# Shaping an antibody interface on a tetratricopeptide repeat protein

The target is a tetratricopeptide repeat protein from Pseudomonadota, or possibly one domain of it. The site spans two helical stretches and the C-terminal tail, where charged and hydrophobic side chains mix.

Target sequence: MRQVLEKLLQDGKDDALLRFTLGSICLQEADLETALAHVERAIAFDPDYSAAWKLRGAILHKLARFEEAIQVWREGRAVAERKGDLQAAKEIGVFLKRLERQCIAANRND

Starting antibody Fv: VH: QVQLQQPGAEVVKPGASVRLSCKASGYTFTSYYMNWVKQRPGQGLEWIGNIDPGNGYINHNEKFKSKATLTADTSSSTAYMQLSSLTSDDSAVYYCARSGRGLSLFKYWGQGTTLTVSS VL: DVQMTQSPASLSVSVGETVTITCRASENIYNALAWYQQKQGKSPQLLVYAASYLAAGVPSRFSGSGSGTQYSLKINSLQSEDFGSYYCQHDFKYPYTFGSGTKLEIK

Co-folded model of the target and the binder:
Amino acid sequence: MRQVLEKLLQDGKDDALLRFTLGSICLQEADLETALAHVERAIAFDPDYSAAWKLRGAILHKLARFEEAIQVWREGRAVAERKGDLQAAKEIGVFLKRLERQCIAANRND
Amino acid sequence: QVQLQQPGAEVVKPGASVRLSCKASGYTFTSYYMNWVKQRPGQGLEWIGNIDPGNGYINHNEKFKSKATLTADTSSSTAYMQLSSLTSDDSAVYYCARSGRGLSLFKYWGQGTTLTVSS
Amino acid sequence: DVQMTQSPASLSVSVGETVTITCRASENIYNALAWYQQKQGKSPQLLVYAASYLAAGVPSRFSGSGSGTQYSLKINSLQSEDFGSYYCQHDFKYPYTFGSGTKLEIK
């Protein structure tokens, strides 16, 4: 799957959906820095792409870049709310709340 | 024990540059953002920006983007802020403050450096 | 930018009284709010983070509350060591901003 999509990219079929899909696959393969680069390109093509914002935060979370993950998910929730994507807003909100609680607990013990 | 060490005072001439230091100890320097905060007499606190010492990522308050340059030296666990083209408006106390884990709550502060730009 | 409007600017009160300091954010900051105390000539000290969580070592007479755009710091049974300046700060998005401060003076 990844090789097929990379060939489409090489052939000039670059768009938000292709980049998001490559980002998802790279994350599944634990190629975290490549996953992040693809998802950032997806958002550059379509800043209203709620699923790409959700994915970007998930990759940053797996990289343990927690402040960035929180900031990205806050923006992603705002994007989803503005376009009326209630499902995406709810999903991002759950991930955000969970990470914020983890950070709150970590800071109590610091 | 977490400590942030800053020089107490700096005196500089208008138009010059100065590099303020913040030496961290008692924690893993690369695991937390370092923030810089300005306080002028009779005015409140202004966030200047921060740096992630682990990867060099910097965020600026746009107001200070051309004034302040943030760097970090991981080998000495020291954060730096260079202030350029100094004027009397730059006379203030400058604090470094460490972010919390994942949140920018400022639990640990340096004692502050009092910068005086003499005319 | 998120603007923080803090009130009152100053307060003159007696030991033992209860005080409330407020901050209003220009937009919803989703509890991303901290409170600091600054004594004369000293650096600020964290009291409360995430709107309502008390920092380690802070006396229980301090409490934070609020949501959305409106937040408060409450000091029950004020002690003589509580005078100084108080600031709110949001960490919702860049740039981070502080309230203008509240100077708490003992009557």

Antibody residues are labelled heavy or light and numbered sequentially along each chain. All structures and binding effects here are computed predictions, not experimental findings. Each round mutates the template, meaning the best design so far.

## The heavy loops and the neighbouring light surface

The first round introduces heavy L105S+K107Y in CDR-H3, where L105 rests against target N107 and K107 hydrogen-bonds to the backbone of target D110. The pair is a large predicted loss for binding. The antibody can no longer be placed reliably on the target. Losing either contact could be responsible, and the two effects cannot be separated.

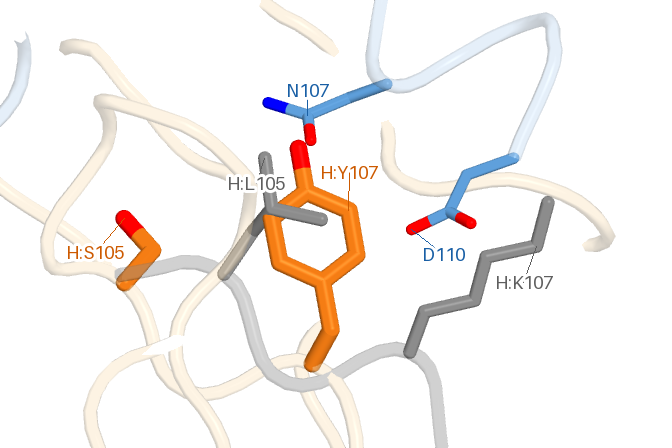
Heavy L105S+K107Y beside target N107 and D110, with old side chains in gray, new ones in orange and target residues in blue. In every panel, a dashed line is a polar contact in that particular model; the description keeps to bonds found in a majority of the models.

Light A32S+Y49F alters a CDR-L1 alanine that grazes target R74 and a framework tyrosine that lies against target I104 and N107, hydrogen-bonding to the backbone of I104 and R108. The predicted effect is that binding gets neither stronger nor weaker. Light S32 gains a hydrogen bond to target R74, while light F49 gives up the tyrosine's bonds and contacts target I104, N107 and R108. The mutations may each be neutral, or they may cancel.

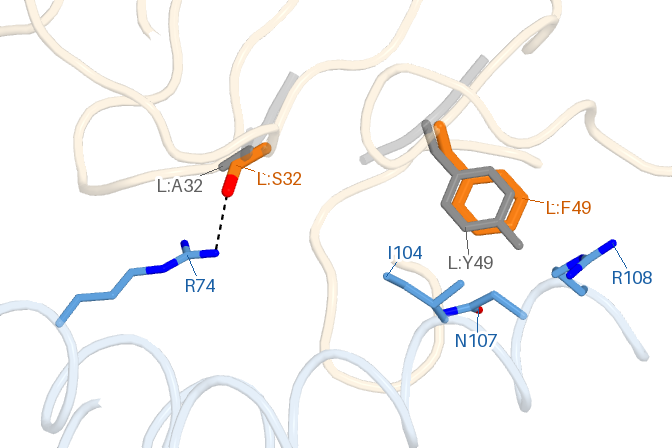
Light A32S+Y49F with target R74, I104, N107 and R108.

Heavy Y32H+L103N replaces a CDR-H1 tyrosine in faint contact with target D110 and a CDR-H3 leucine seated on target C103 and I104. Introduced into the template, the pair produces a large loss in computed binding. No dependable bound arrangement emerges. A polar amide probably suits this hydrophobic patch poorly, although the histidine may also contribute.

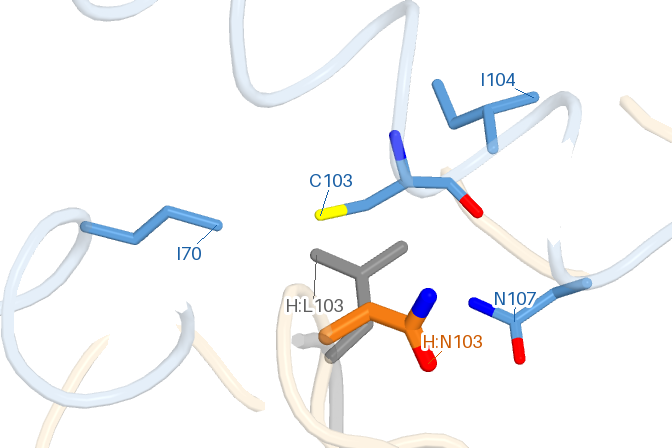
Heavy L103N, laid onto the earlier design's pose, with target I70, C103, I104 and N107.

Heavy L103P changes only that leucine over target C103 and I104. Following the mutation, the complex is predicted to be far less stable, and its geometry is again uncertain. Proline has less reach than leucine and restricts the backbone, so it may both uncover the patch and distort the loop.

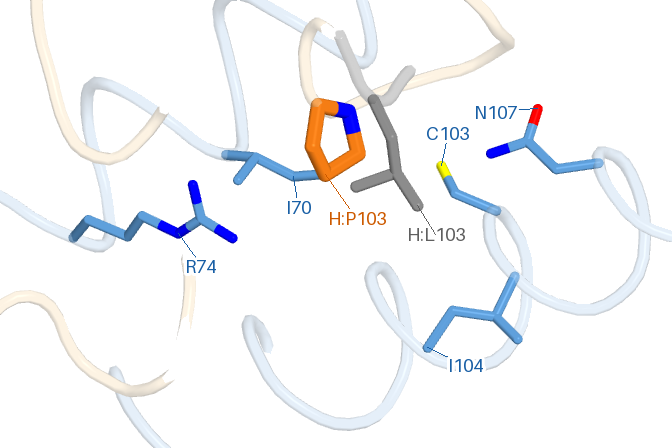
Heavy L103P with target I70, R74, C103, I104 and N107.

## The light chain against the helices

Light F92L lies in CDR-L3, where the phenylalanine leans on target R74 and its backbone hydrogen-bonds to target Q71 and R74. Predicted binding afterwards is on par with that of the template. Leucine keeps these contacts, suggesting that they do not require a ring. Elsewhere, heavy Y33 gains a hydrogen bond to target E68, and light Y94 loses one to target E67.

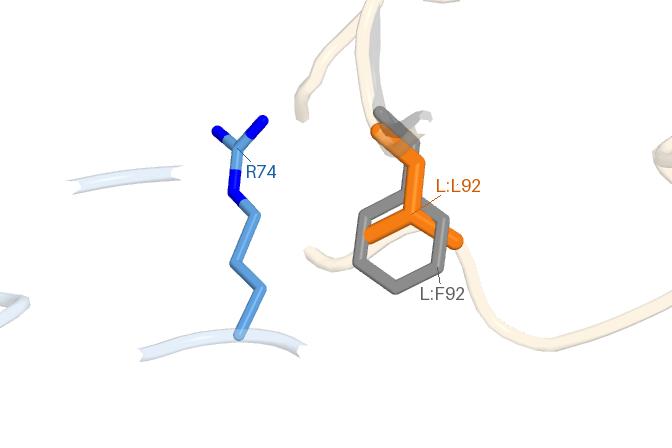
Light F92L beside target R74.

Light Y49F, now alone, removes the hydroxyl that bonds to the backbone of target I104 and R108. Carrying it, the antibody is expected to attach more firmly, and this variant becomes the template. The ring lies against target I104, N107 and R108. The hydroxyl's bonds may not have repaid the cost of stripping away its water. By comparison, light A32S appears to have offset this benefit earlier, despite adding a hydrogen bond.

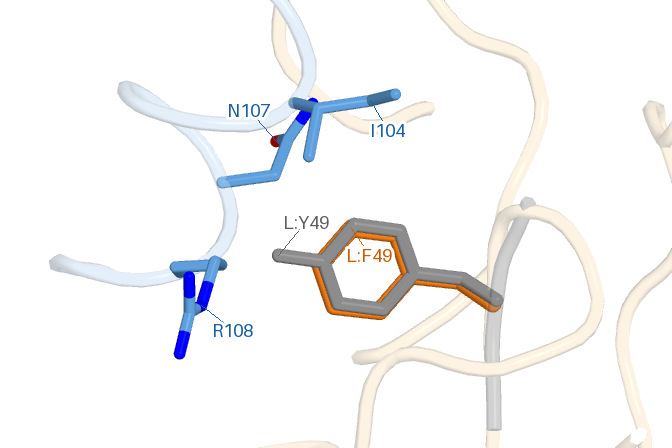
Light Y49F with target I104, N107 and R108.

## CDR-H2 and the two CDR3 loops

Heavy N55D puts a negative charge on a CDR-H2 residue that brushes target R65 and E68. The mutation is a predicted loss for binding. Only the marginal contact with R65 remains, consistent with repulsion between the aspartate and target E68.

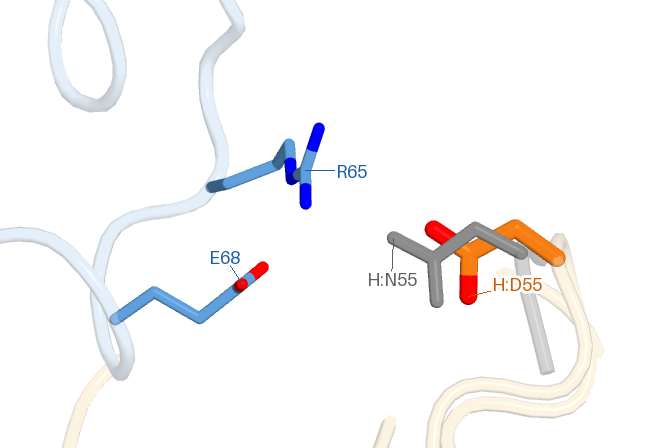
Heavy N55D with target R65 and E68.

Heavy G100L adds a side chain to a CDR-H3 glycine that scarcely reaches target N107. The expected effect is weaker binding. The leucine does settle against N107, and light Y96 gains a hydrogen bond to target Q71. However, heavy R101, L103 and L105 lose their packing against target A106, I104 and N107, respectively. The added bulk seems to displace the rest of the loop.

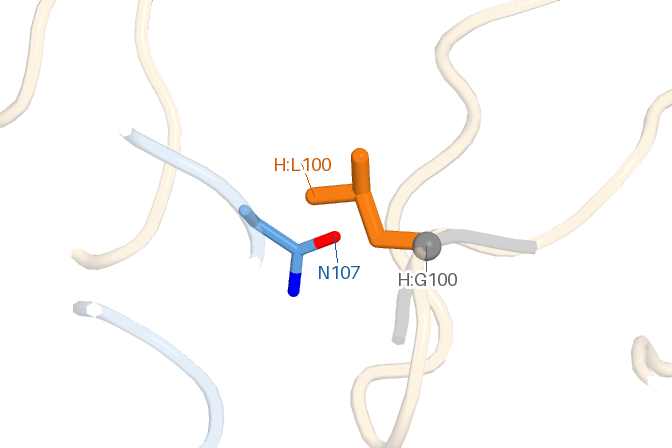
Heavy G100L beside target N107.

Light F92Y adds a hydroxyl to the ring resting on target R74. Introduced into the template, it produces a predicted gain in binding and is carried forward. The packing and the backbone hydrogen bonds to target Q71 and R74 are unchanged, so the contacts do not explain the gain.

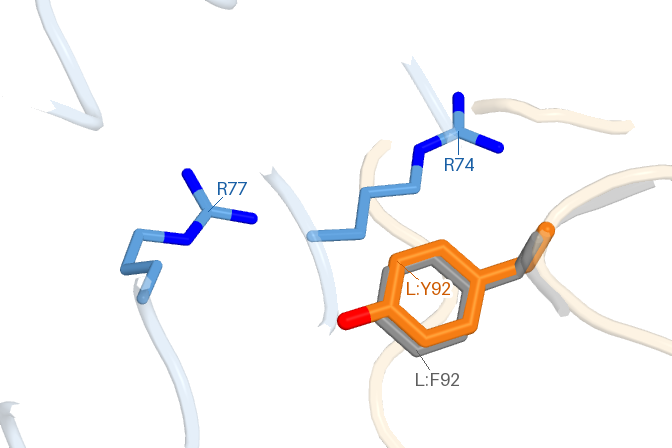
Light F92Y with target R74 and R77.

Heavy L103W places a large aromatic group where leucine covers target C103 and I104. Following it, the modelled complex is far less stable. Tryptophan keeps target I104 but meets E100 instead of C103. Together with the asparagine and proline variants, this suggests that the patch selects for leucine's size and shape as well as its hydrophobicity.

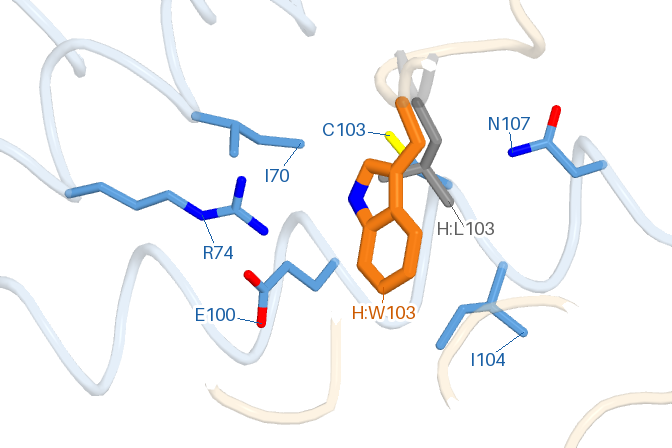
Heavy L103W with target I70, R74, E100, C103, I104 and N107.

Heavy R98G removes the CDR-H3 arginine that forms a salt bridge with target D110. Computed binding afterwards is worse than that of the template. Glycine makes no lasting contact, and heavy L105 loses its packing against target N107. Heavy K107 trades its bond to the backbone of target D110 for a salt bridge, which apparently does not compensate.

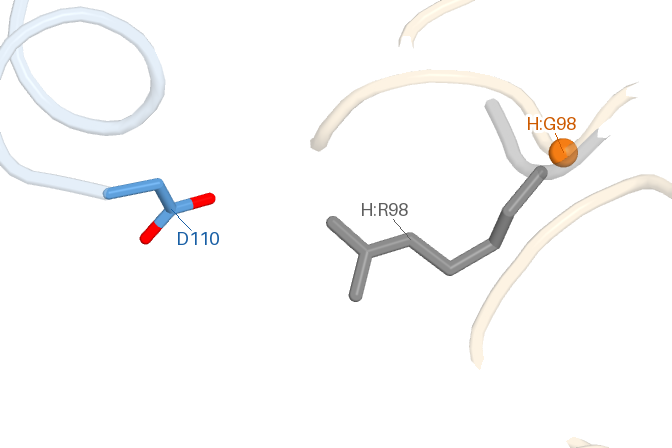
Heavy R98G beside target D110.

Light Y92I replaces the tyrosine that lies on target R74 and bonds through its backbone to target Q71 and R74. Carrying isoleucine, the antibody is predicted to attach less firmly. The packing survives but those backbone bonds disappear, perhaps because branching near the main chain shifts the loop. A new salt bridge from light D91 to target R74 and a hydrogen bond from light Y96 to target Q71 seem insufficient replacements.

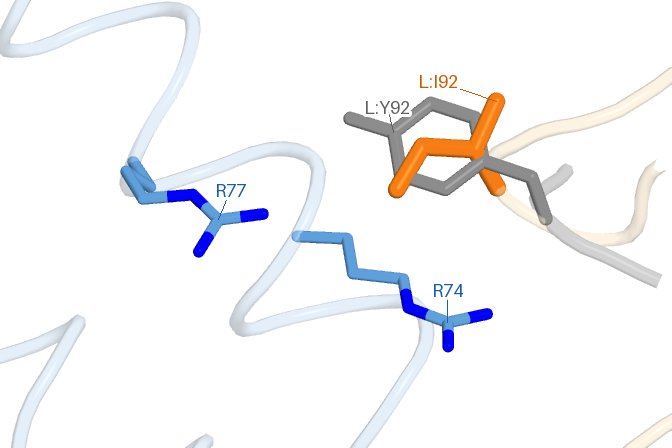
Light Y92I with target R74 and R77.

Heavy R101Y+L105P alters CDR-H3, where R101 lies across target F66 and A106 with a backbone hydrogen bond to N107, and L105 also contacts target N107. The pair is a large predicted loss for binding. Heavy Y101 meets target F66 and E67, while heavy P105 only skims N107. Heavy L103 leaves target C103 for E100, and heavy Y33 loses its hydrogen bond to target E68. New backbone bonds form to target E67 and N107, so the loop appears to rearrange, though neither mutation can be blamed alone.

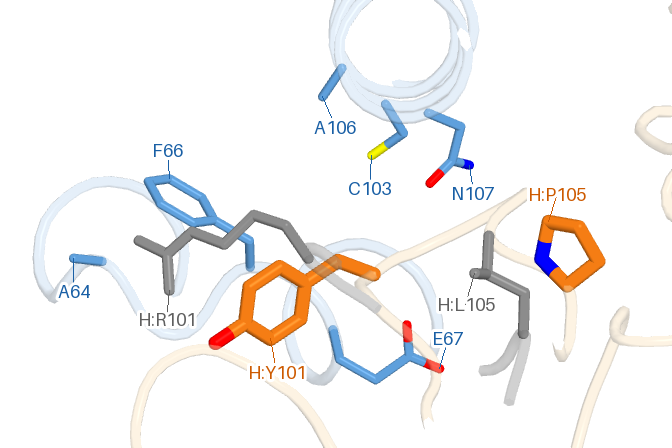
Heavy R101Y+L105P with target A64, F66, E67, C103, A106 and N107.

## Around the acidic residues of the site

Heavy Y32R+Y57N replaces a CDR-H1 tyrosine with no persistent contact in the current template and a CDR-H2 tyrosine now resting on target R65. The predicted effect is stronger binding, and both mutations enter the template. Heavy R32 forms a salt bridge with target D110, and heavy N57 hydrogen-bonds to target E68. Each plausibly complements an acidic group, but their separate contributions are unknown.

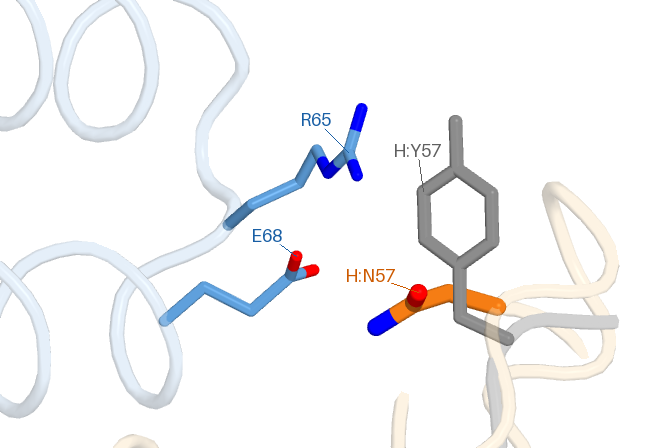
Heavy Y57N with target R65 and E68.

Heavy D52N neutralises a CDR-H2 aspartate close to the like charge of target E68. Introduced into the template, it produces essentially no net change in predicted binding and is not retained. The asparagine hardly contacts E68. Any repulsion it relieves may be small, and no new bond results.

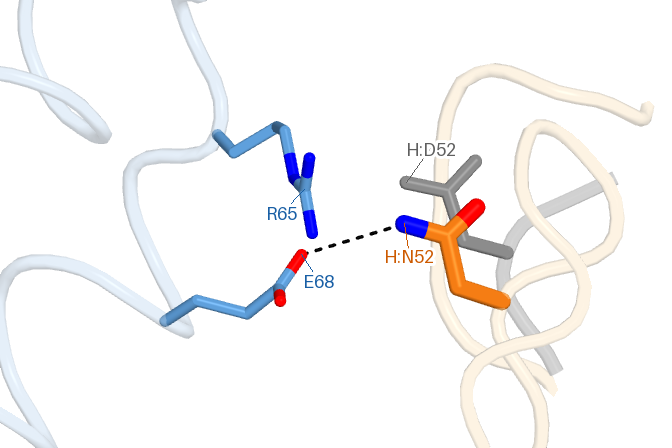
Heavy D52N with target R65 and E68.

Heavy N57Y + light Y92F restores two starting residues, replacing the asparagine bonded to target E68 and the tyrosine on target R74. Following these mutations, the modelled complex is less stable. Heavy Y57 rests against target E68 without the hydrogen bond, heavy Y33 loses its packing there, and light F92 keeps the tyrosine's contacts. The earlier preference for light Y92 could account for the loss, so this round does not isolate the value of heavy N57.

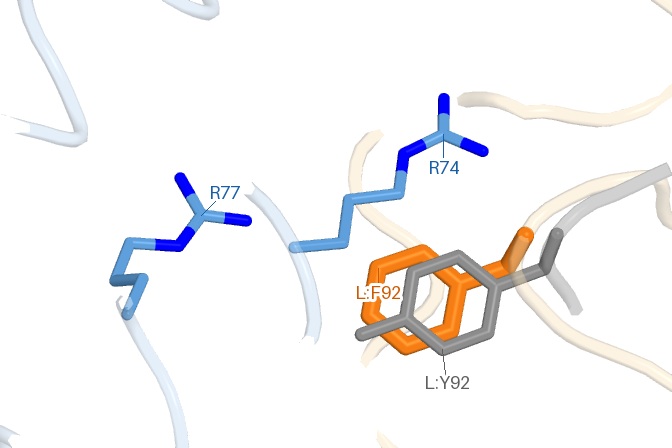
Light Y92F with target R74 and R77.

## The interface as a whole

The best design carries heavy Y32R+Y57N and light Y49F+F92Y, and is predicted to bind far better than the starting antibody.

Final sequence: VH: QVQLQQPGAEVVKPGASVRLSCKASGYTFTSRYMNWVKQRPGQGLEWIGNIDPGNGNINHNEKFKSKATLTADTSSSTAYMQLSSLTSDDSAVYYCARSGRGLSLFKYWGQGTTLTVSS VL: DVQMTQSPASLSVSVGETVTITCRASENIYNALAWYQQKQGKSPQLLVFAASYLAAGVPSRFSGSGSGTQYSLKINSLQSEDFGSYYCQHDYKYPYTFGSGTKLEIK

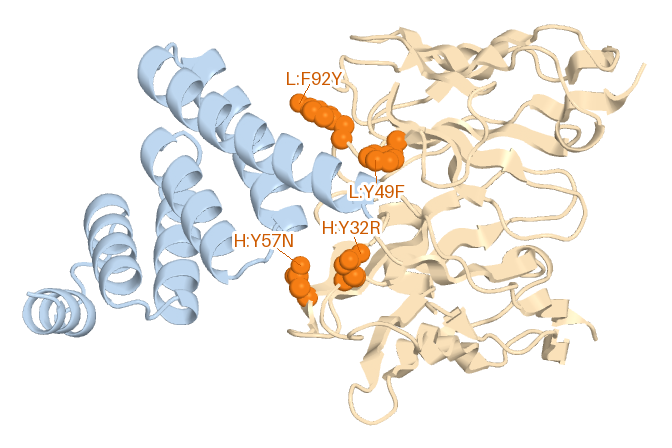
The final complex, with the target in pale blue, the antibody in pale orange and side chains that differ from the start as orange spheres.

The predictions favor an undisturbed CDR-H3, with leucine at heavy 103 over target C103 and I104, glycine at heavy 100, and arginine at heavy 98 facing target D110. Heavy R101, L105 and K107 also appear worth keeping, although they are changed only in pairs. On the light chain, the preference is for phenylalanine at 49 against target I104, N107 and R108, and tyrosine at 92 against target R74 with its backbone bonds intact. Arginine at heavy 32 and asparagine at heavy 57 are favored together as partners for target D110 and E68.

The predictions disfavor a negative charge at heavy 55, bulk at heavy 100, proline or tryptophan at heavy 103, and isoleucine at light 92. On this surface, an added contact tends not to help when it displaces those already in place.